The target was a bacterial CUE domain-containing protein. Its site combined loops bearing positively charged side chains with a neighbouring, partly hydrophobic helical surface. The binder was an antibody Fv, numbered sequentially along each chain.

Target sequence: MKADWREHIVSTPDVLRGKPRIKGTRIPVSLILGYLAAGNTIEEIKEEFPDLTKEQIVACLDYARDLSEYEVAV

Starting design: VH: QITLKESGPTLVKPTQTLTLTCTVSGFSLTFYDVNWIRQPPGKALEWLGVIWSTGDTDYNAAFMSRLTITKDNSKNQVVLTMNNMDPVDTATYYCARISLNSPALYFDYWGQGTLVTVSS VL: DIQMTQSPSSLSASVGDRVTITCKASQDIDDKLAWYQQKPGKAPKLLIYDASTRATGVPDRFSGSGYGTDFTFTISSLQPEDIATYFCQQGYSKSPTFGQGTKLEIK

Predicted starting complex, target first:
Amino acid sequence: MKADWREHIVSTPDVLRGKPRIKGTRIPVSLILGYLAAGNTIEEIKEEFPDLTKEQIVACLDYARDLSEYEVAV
Amino acid sequence: QITLKESGPTLVKPTQTLTLTCTVSGFSLTFYDVNWIRQPPGKALEWLGVIWSTGDTDYNAAFMSRLTITKDNSKNQVVLTMNNMDPVDTATYYCARISLNSPALYFDYWGQGTLVTVSS
Amino acid sequence: DIQMTQSPSSLSASVGDRVTITCKASQDIDDKLAWYQQKPGKAPKLLIYDASTRATGVPDRFSGSGYGTDFTFTISSLQPEDIATYFCQQGYSKSPTFGQGTKLEIK
């Protein structure tokens, strides 16, 4: 993985009520994942957020990958 | 294209309740926070309050006893209700969204505003 | 509340002039300051945030600087379309507040 999500993603109670977000922004990880799930490219996301890097966007995917490693409770 | 548009009555009488609707397009209320801000004629802008993407609200302490902000995410609508209007509440009322580009609170898109006159 | 005080309240300048407007916060707000342009009959437009970062699509002639309590907004070469009122706004606290505005006119 090119970027570890821990370098790019934070959660603090005073911003977005602690929802995970890209450091230095109010951009929730869920918004980025929503765009990707809708078929938007990294380049299309950067049109809306020109200051985001590819590494920051990919970090949102790494965050979701990490979460998906949890076992589904039976 | 991102838009916000305020609608509602332009004239209310003292003591009446004002209800304004902000209709948004081009972004989802599940991810963005919408604020109400007013500008009395010839005076500075005054922040009234916010409805967060979560549905929680915060209000300017000076107005909080008279304000309610609600929303309907599926209708793309944010509603301001302000009780006990007085002539000093005459102002242009704007809705505006908080920019996602900084953790600080800045307003990147505004509606065109609606002038509300409070007069007998 | 954090009080924002702008100076001057109005000014008149010629096309091509360098224009400077200042904004002072009643307490330290780090760099959490925005500048807006408001043309007559229109809503404010965000120009600068975090003291010095231009919003998308804002021309290079608009700039900002400052940290703490003292902030400066500059138009490097005034254009005819820059006739407007300019406001500062602190985004530091949960209760944003605005400067009283500076009305800019072309001579």

All structures and binding outcomes were computed, not measured. Binder residues are marked heavy or light, and unmarked residues belong to the target.

Initially, heavy Leu100 and Pro103 in CDR-H3 lay along the loop around Arg26. CDR-H2 faced Arg17, while CDR-H1 met the helices, where heavy Tyr32 hydrogen-bonded to Glu48.

## Round 1

Heavy Phe31Tyr altered a CDR-H1 ring resting on Ser30 and Leu31, and heavy Trp52Glu replaced a CDR-H2 ring grazing Arg26. The pair was of interest because it improved predicted binding. Heavy Tyr31 contacted Leu31 and Tyr35, heavy Glu52 and Asp58 formed salt bridges with Arg17, and heavy Pro103 reached Val15. Charge complementarity probably helped, although neither substitution was isolated. This variant became the parent.

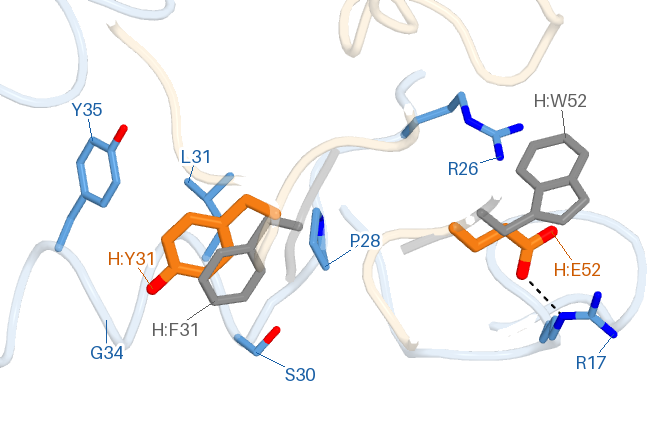
Heavy Phe31Tyr and Trp52Glu near Arg17, Leu31 and Tyr35, with old side chains gray, new ones orange and target residues blue. In every panel, a dashed line is a polar contact in that particular model; the description keeps to bonds found in a majority of the models.

## Round 2

Heavy Tyr31Phe, Glu52Gln and Asp56Phe changed the ring against Leu31 and Tyr35 and two acids paired with Arg17. With these in place, predicted affinity was about the same, and the parent was kept. Heavy Phe31 returned to Ser30 and Leu31, while heavy Gln52 hydrogen-bonded to Arg17 and heavy Phe56 lay against it. Neutral contacts could apparently stand in for these salt bridges.

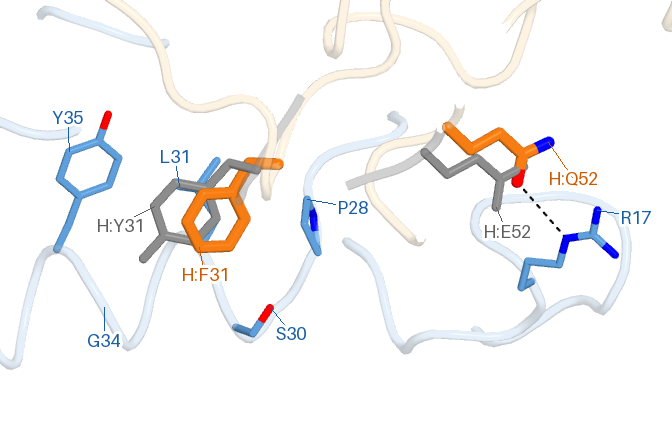
Heavy Tyr31Phe and Glu52Gln near Arg17, Ser30, Leu31 and Tyr35.

## Round 3

Heavy Leu100Gln replaced a side chain nestled against Arg26, Ile27 and Phe49, and heavy Pro103Ser one against Val15, Gly24 and Thr25. The prediction classed the variant as strongly affinity-reducing. Backbone hydrogen bonds to Arg26 survived and one formed to Gly24, but the Phe49 contact and the proline's packing disappeared. Polar groups seemed poor substitutes for this nonpolar surface.

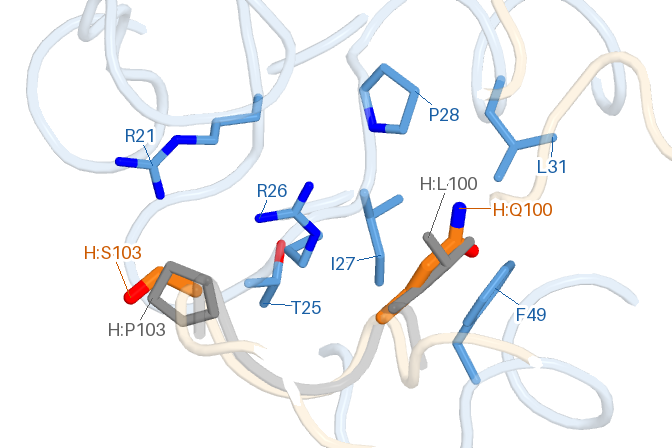
Heavy Leu100Gln and Pro103Ser near Thr25, Arg26, Ile27 and Phe49.

## Round 4

Heavy Ser53Asp changed a residue without stable target contact, and heavy Leu100Trp enlarged the one against Ile27 and Phe49. The variant was expected to bind far worse. It could not be placed reliably on the target, so crowding by tryptophan remained conjecture.

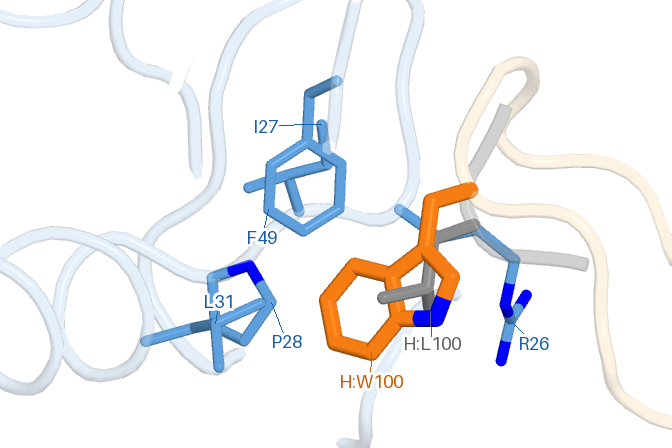
Heavy Leu100Trp near Arg26, Ile27 and Phe49.

## Round 5

In CDR-H2, heavy Thr54Asp replaced a residue brushing Lys19, and heavy Asp56Ile an acid paired with Arg17. Modelled recognition of the target was better. Heavy Asp54 formed salt bridges with Arg17 and Lys19, and heavy Ile56 leaned on Arg17. An acid reaching both basic residues may have outweighed the lost bridges, including those from heavy Asp33 to Arg26 and heavy Asp58 to Arg17. Both substitutions entered the parent.

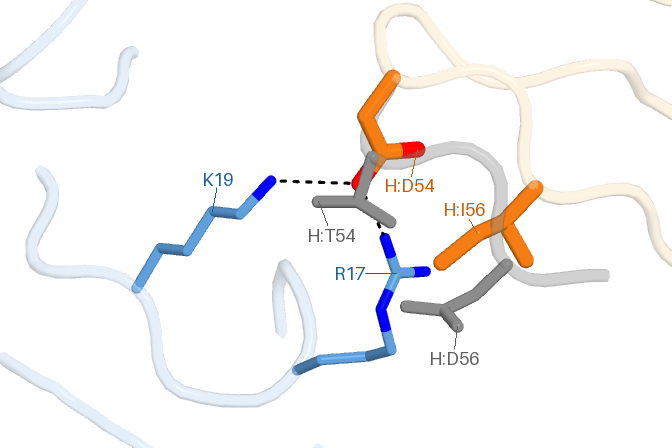
Heavy Thr54Asp and Asp56Ile near Arg17 and Lys19.

## Round 6

Heavy Thr30Ile and light Ser95Ala changed residues lacking persistent target contact, while heavy Ile98Thr changed one skimming Arg26. The combination merited attention because it improved predicted binding. Contacts at these positions were essentially unchanged and did not explain the gain. All three substitutions were carried forward.

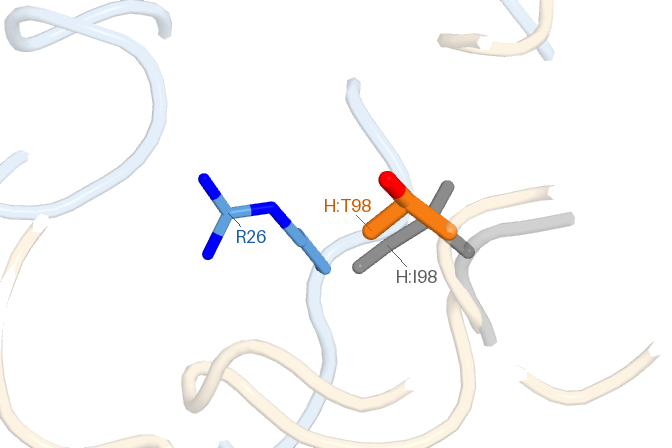
Heavy Ile98Thr near Arg26.

## Round 7

Heavy Tyr31Phe and Glu52Trp restored the starting residues, replacing a ring against Leu31, Gly34 and Tyr35 and an acid paired with Arg17. Once both were present, predicted affinity was much lower. Heavy Phe31 kept the tyrosine's contacts, whereas heavy Trp52 rested on Arg17 and Arg26 without a salt bridge. Losing a polar partner for Arg17 was the likelier cause.

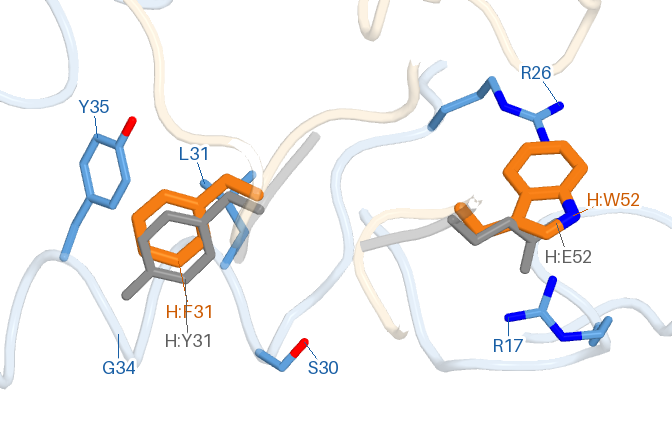
Heavy Tyr31Phe and Glu52Trp near Arg17, Arg26, Leu31 and Tyr35.

## Round 8

In CDR-H3, heavy Thr98Ser and Ser99Lys altered residues grazing Arg26, and heavy Leu105Trp one packed against it. The computed classification was strongly affinity-reducing. These contacts persisted and heavy Asp33 regained its bridge, but packing elsewhere against Val15, Ile27 and Gly34 was lost. Added bulk, or positive charge near Arg26, may have disturbed the fit.

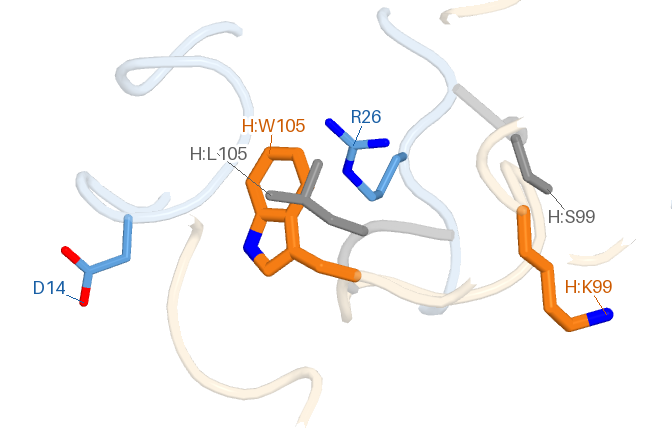
Heavy Leu105Trp and Ser99Lys near Asp14 and Arg26.

## Round 9

Heavy Glu52Trp and Ile56Asp changed two partners of Arg17, and heavy Leu100Ile reshaped the side chain against Arg26, Ile27 and Phe49. The variant was predicted to bind much more weakly. Heavy Asp56 formed a salt bridge with Arg17, but heavy Trp52 only rested against it. Heavy Ile100 lost packing against Arg26, and heavy Tyr32 its bond to Glu48. Several losses probably contributed.

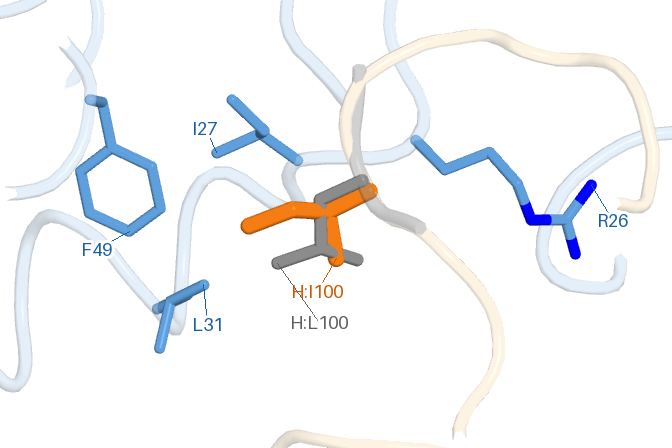
Heavy Leu100Ile near Arg26, Ile27 and Phe49.

## Round 10

Heavy Ser102Gln changed a residue skirting Gly24 through Arg26, heavy Leu105Pro one lying against Arg26, and light Lys32Phe one without lasting contact. Predicted recognition was poorer. Heavy Gln102 and light Phe32 added no contacts, heavy Pro105 scarcely reached Arg26, and heavy Leu100 lost Ile27. Proline's constrained backbone may have reshaped CDR-H3.

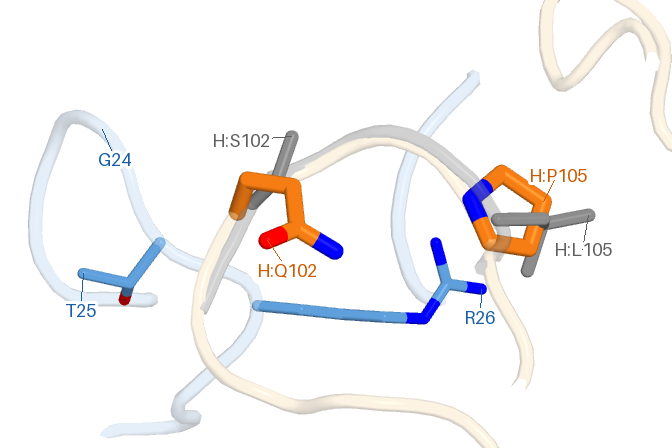
Heavy Ser102Gln and Leu105Pro near Gly24, Thr25 and Arg26.

## Round 11

Heavy Glu52Tyr replaced an acid paired with Arg17, and heavy Pro103Glu the ring against Val15, Gly24 and Thr25. The pair was of interest because it impaired predicted binding. Heavy Glu103 gained a salt bridge with Arg21 and hydrogen bonds to Gly24 but lost Val15, while heavy Tyr52 merely leaned on Arg17. The new bonds apparently did not offset the losses, which included heavy Leu105's packing against Arg26.

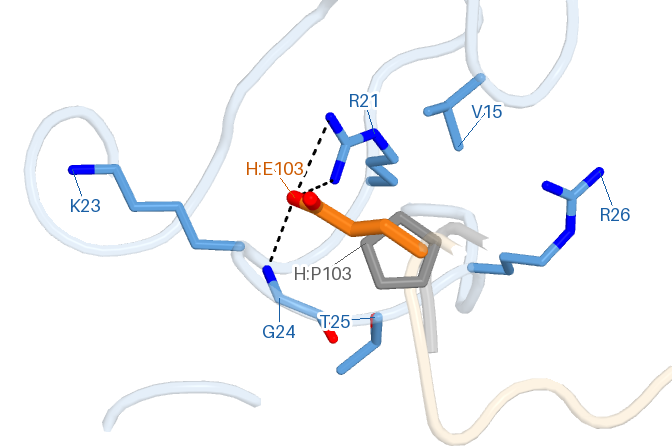
Heavy Pro103Glu near Val15, Arg21, Gly24 and Thr25.

## Round 12

Heavy Glu52Ala shortened a salt-bridge partner of Arg17, while heavy Asn101Glu and Ser102Asp changed residues brushing Gly24 and Thr25. With all three present, computed affinity fell sharply. Heavy Ala52 hardly reached Arg17, heavy Asp102 stayed peripheral, and heavy Glu101 sat near the target's Asp51. Repulsion between these last two probably compounded the missing bridge.

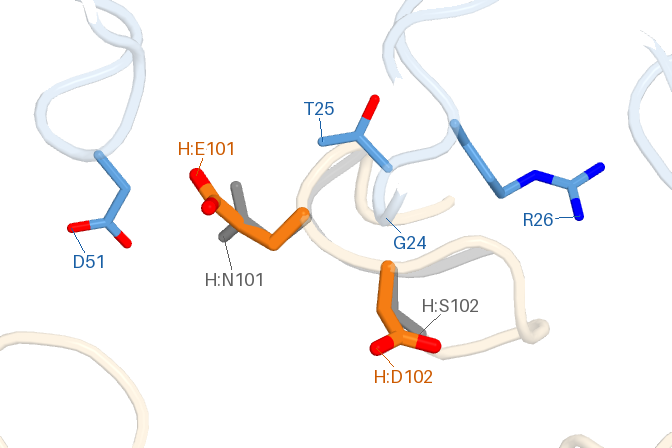
Heavy Asn101Glu and Ser102Asp near Gly24, Arg26 and Asp51.

## Round 13

Heavy Glu52Leu and Ile56Arg replaced partners of Arg17, and heavy Leu100Tyr enlarged the residue against Ile27 and Phe49. The model classed the variant as strongly affinity-reducing. Heavy Leu52 touched Leu16 and Arg17, and heavy Tyr100 additionally reached Pro28 and Leu31. Heavy Arg56 bonded to the target backbone but brought positive charge beside Arg17, which lost its bridges to heavy positions 52 and 54. Poorer electrostatics plausibly outweighed the broader packing.

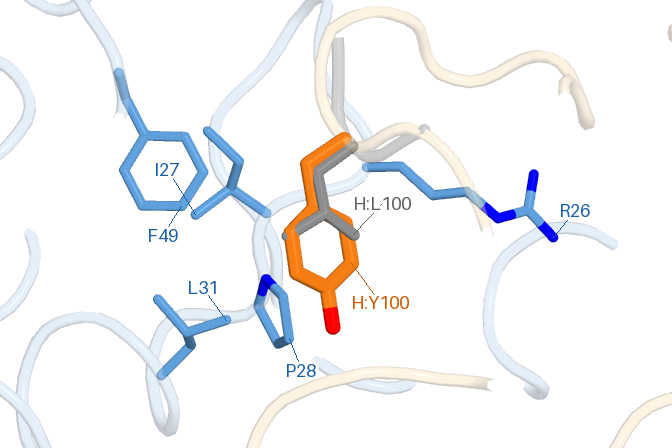
Heavy Leu100Tyr near Ile27, Pro28, Leu31 and Phe49.

## Round 14

Heavy Glu52Trp replaced an acid bridging to Arg17, and heavy Asn101Gly and Ser102Arg altered residues skimming Gly24 and Thr25. Modelled recognition was far poorer. Heavy Trp52 offered Arg17 only packing, the other two stayed peripheral, and CDR-H3 lost contacts with Val15 and Ile27. The missing bridge and a looser loop could both have contributed.

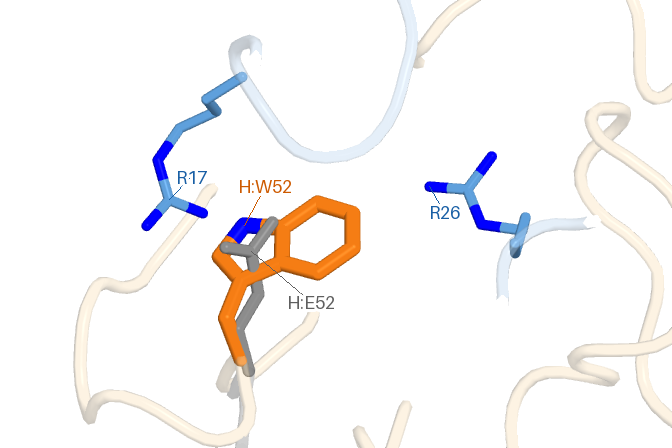
Heavy Glu52Trp near Arg17 and Arg26.

## Round 15

Heavy Leu100Ser shrank the side chain against Arg26, Ile27 and Phe49, and heavy Ser102Trp enlarged one grazing Gly24 through Arg26. The variant was expected to bind far worse. No dependable binding geometry emerged, leaving lost hydrophobic packing a plausible but unconfirmed cause.

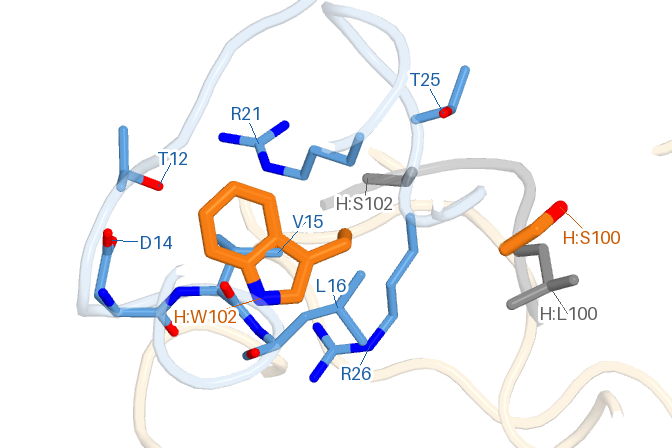
Heavy Leu100Ser and Ser102Trp, overlaid on the parent's pose, near Val15, Arg21, Thr25 and Arg26.

## Round 16

Heavy Leu100Ile and Leu105Tyr replaced two leucines against Arg26, the first also touching Ile27 and Phe49. The pair merited attention because it greatly impaired predicted binding. Both new residues kept those contacts, heavy Asp33 regained its bridge to Arg26, and heavy Tyr31 lost Gly34. These small shifts did not explain so large a decline.

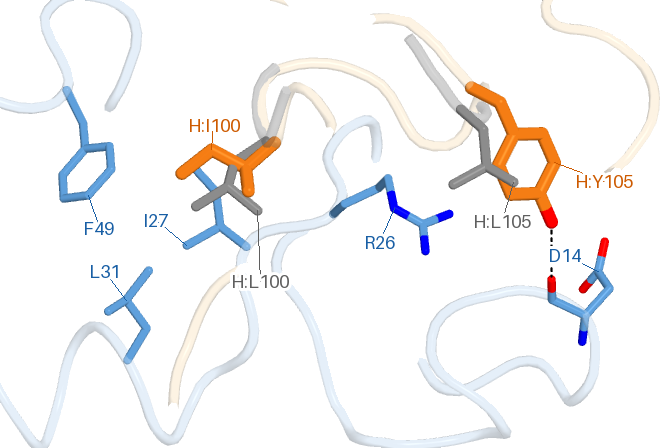
Heavy Leu100Ile and Leu105Tyr near Arg26, Ile27 and Phe49.

## Final design and target preferences

The best design was the parent established in round 6, carrying heavy Thr30Ile, Phe31Tyr, Trp52Glu, Thr54Asp, Asp56Ile and Ile98Thr, plus light Ser95Ala. Its interface was modelled with confidence, and its predicted binding far exceeded that of the starting design.

Final design: VH: QITLKESGPTLVKPTQTLTLTCTVSGFSLIYYDVNWIRQPPGKALEWLGVIESDGITDYNAAFMSRLTITKDNSKNQVVLTMNNMDPVDTATYYCARTSLNSPALYFDYWGQGTLVTVSS VL: DIQMTQSPSSLSASVGDRVTITCKASQDIDDKLAWYQQKPGKAPKLLIYDASTRATGVPDRFSGSGYGTDFTFTISSLQPEDIATYFCQQGYSKAPTFGQGTKLEIK

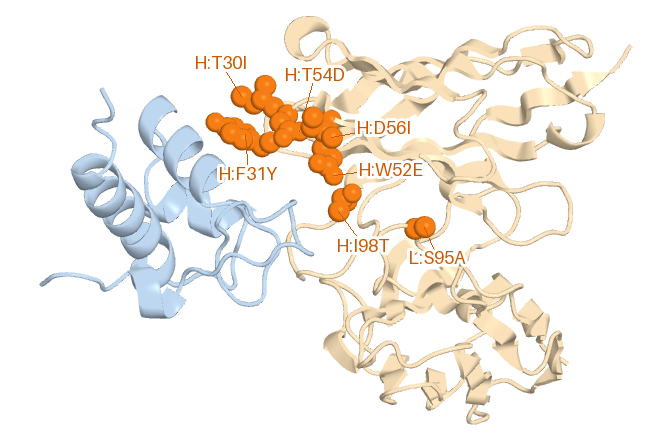
The final complex, with the target pale blue, the binder pale orange and side chains differing from the start as orange spheres.

Opposite Arg17 and Lys19, the predictions favored acidic heavy Glu52 and Asp54 beside nonpolar heavy Ile56. Hydrogen-bonding glutamine was tolerated at heavy position 52 in one combination, whereas variants introducing aromatic or aliphatic residues there all fared worse. On the helices, the favored design placed an aromatic ring at heavy position 31 and bonded heavy Tyr32 to Glu48.

Around Arg26, the predictions favored nonpolar heavy Leu100, Pro103 and Leu105, with the first two also supplying backbone hydrogen bonds. Every variant replacing heavy Leu100 fared far worse, even with isoleucine. Although no substitution was tested alone, the predictions argued against resizing these CDR-H3 residues or making them polar, and against placing positive charge near the target's Arg17 or negative charge near its Asp51.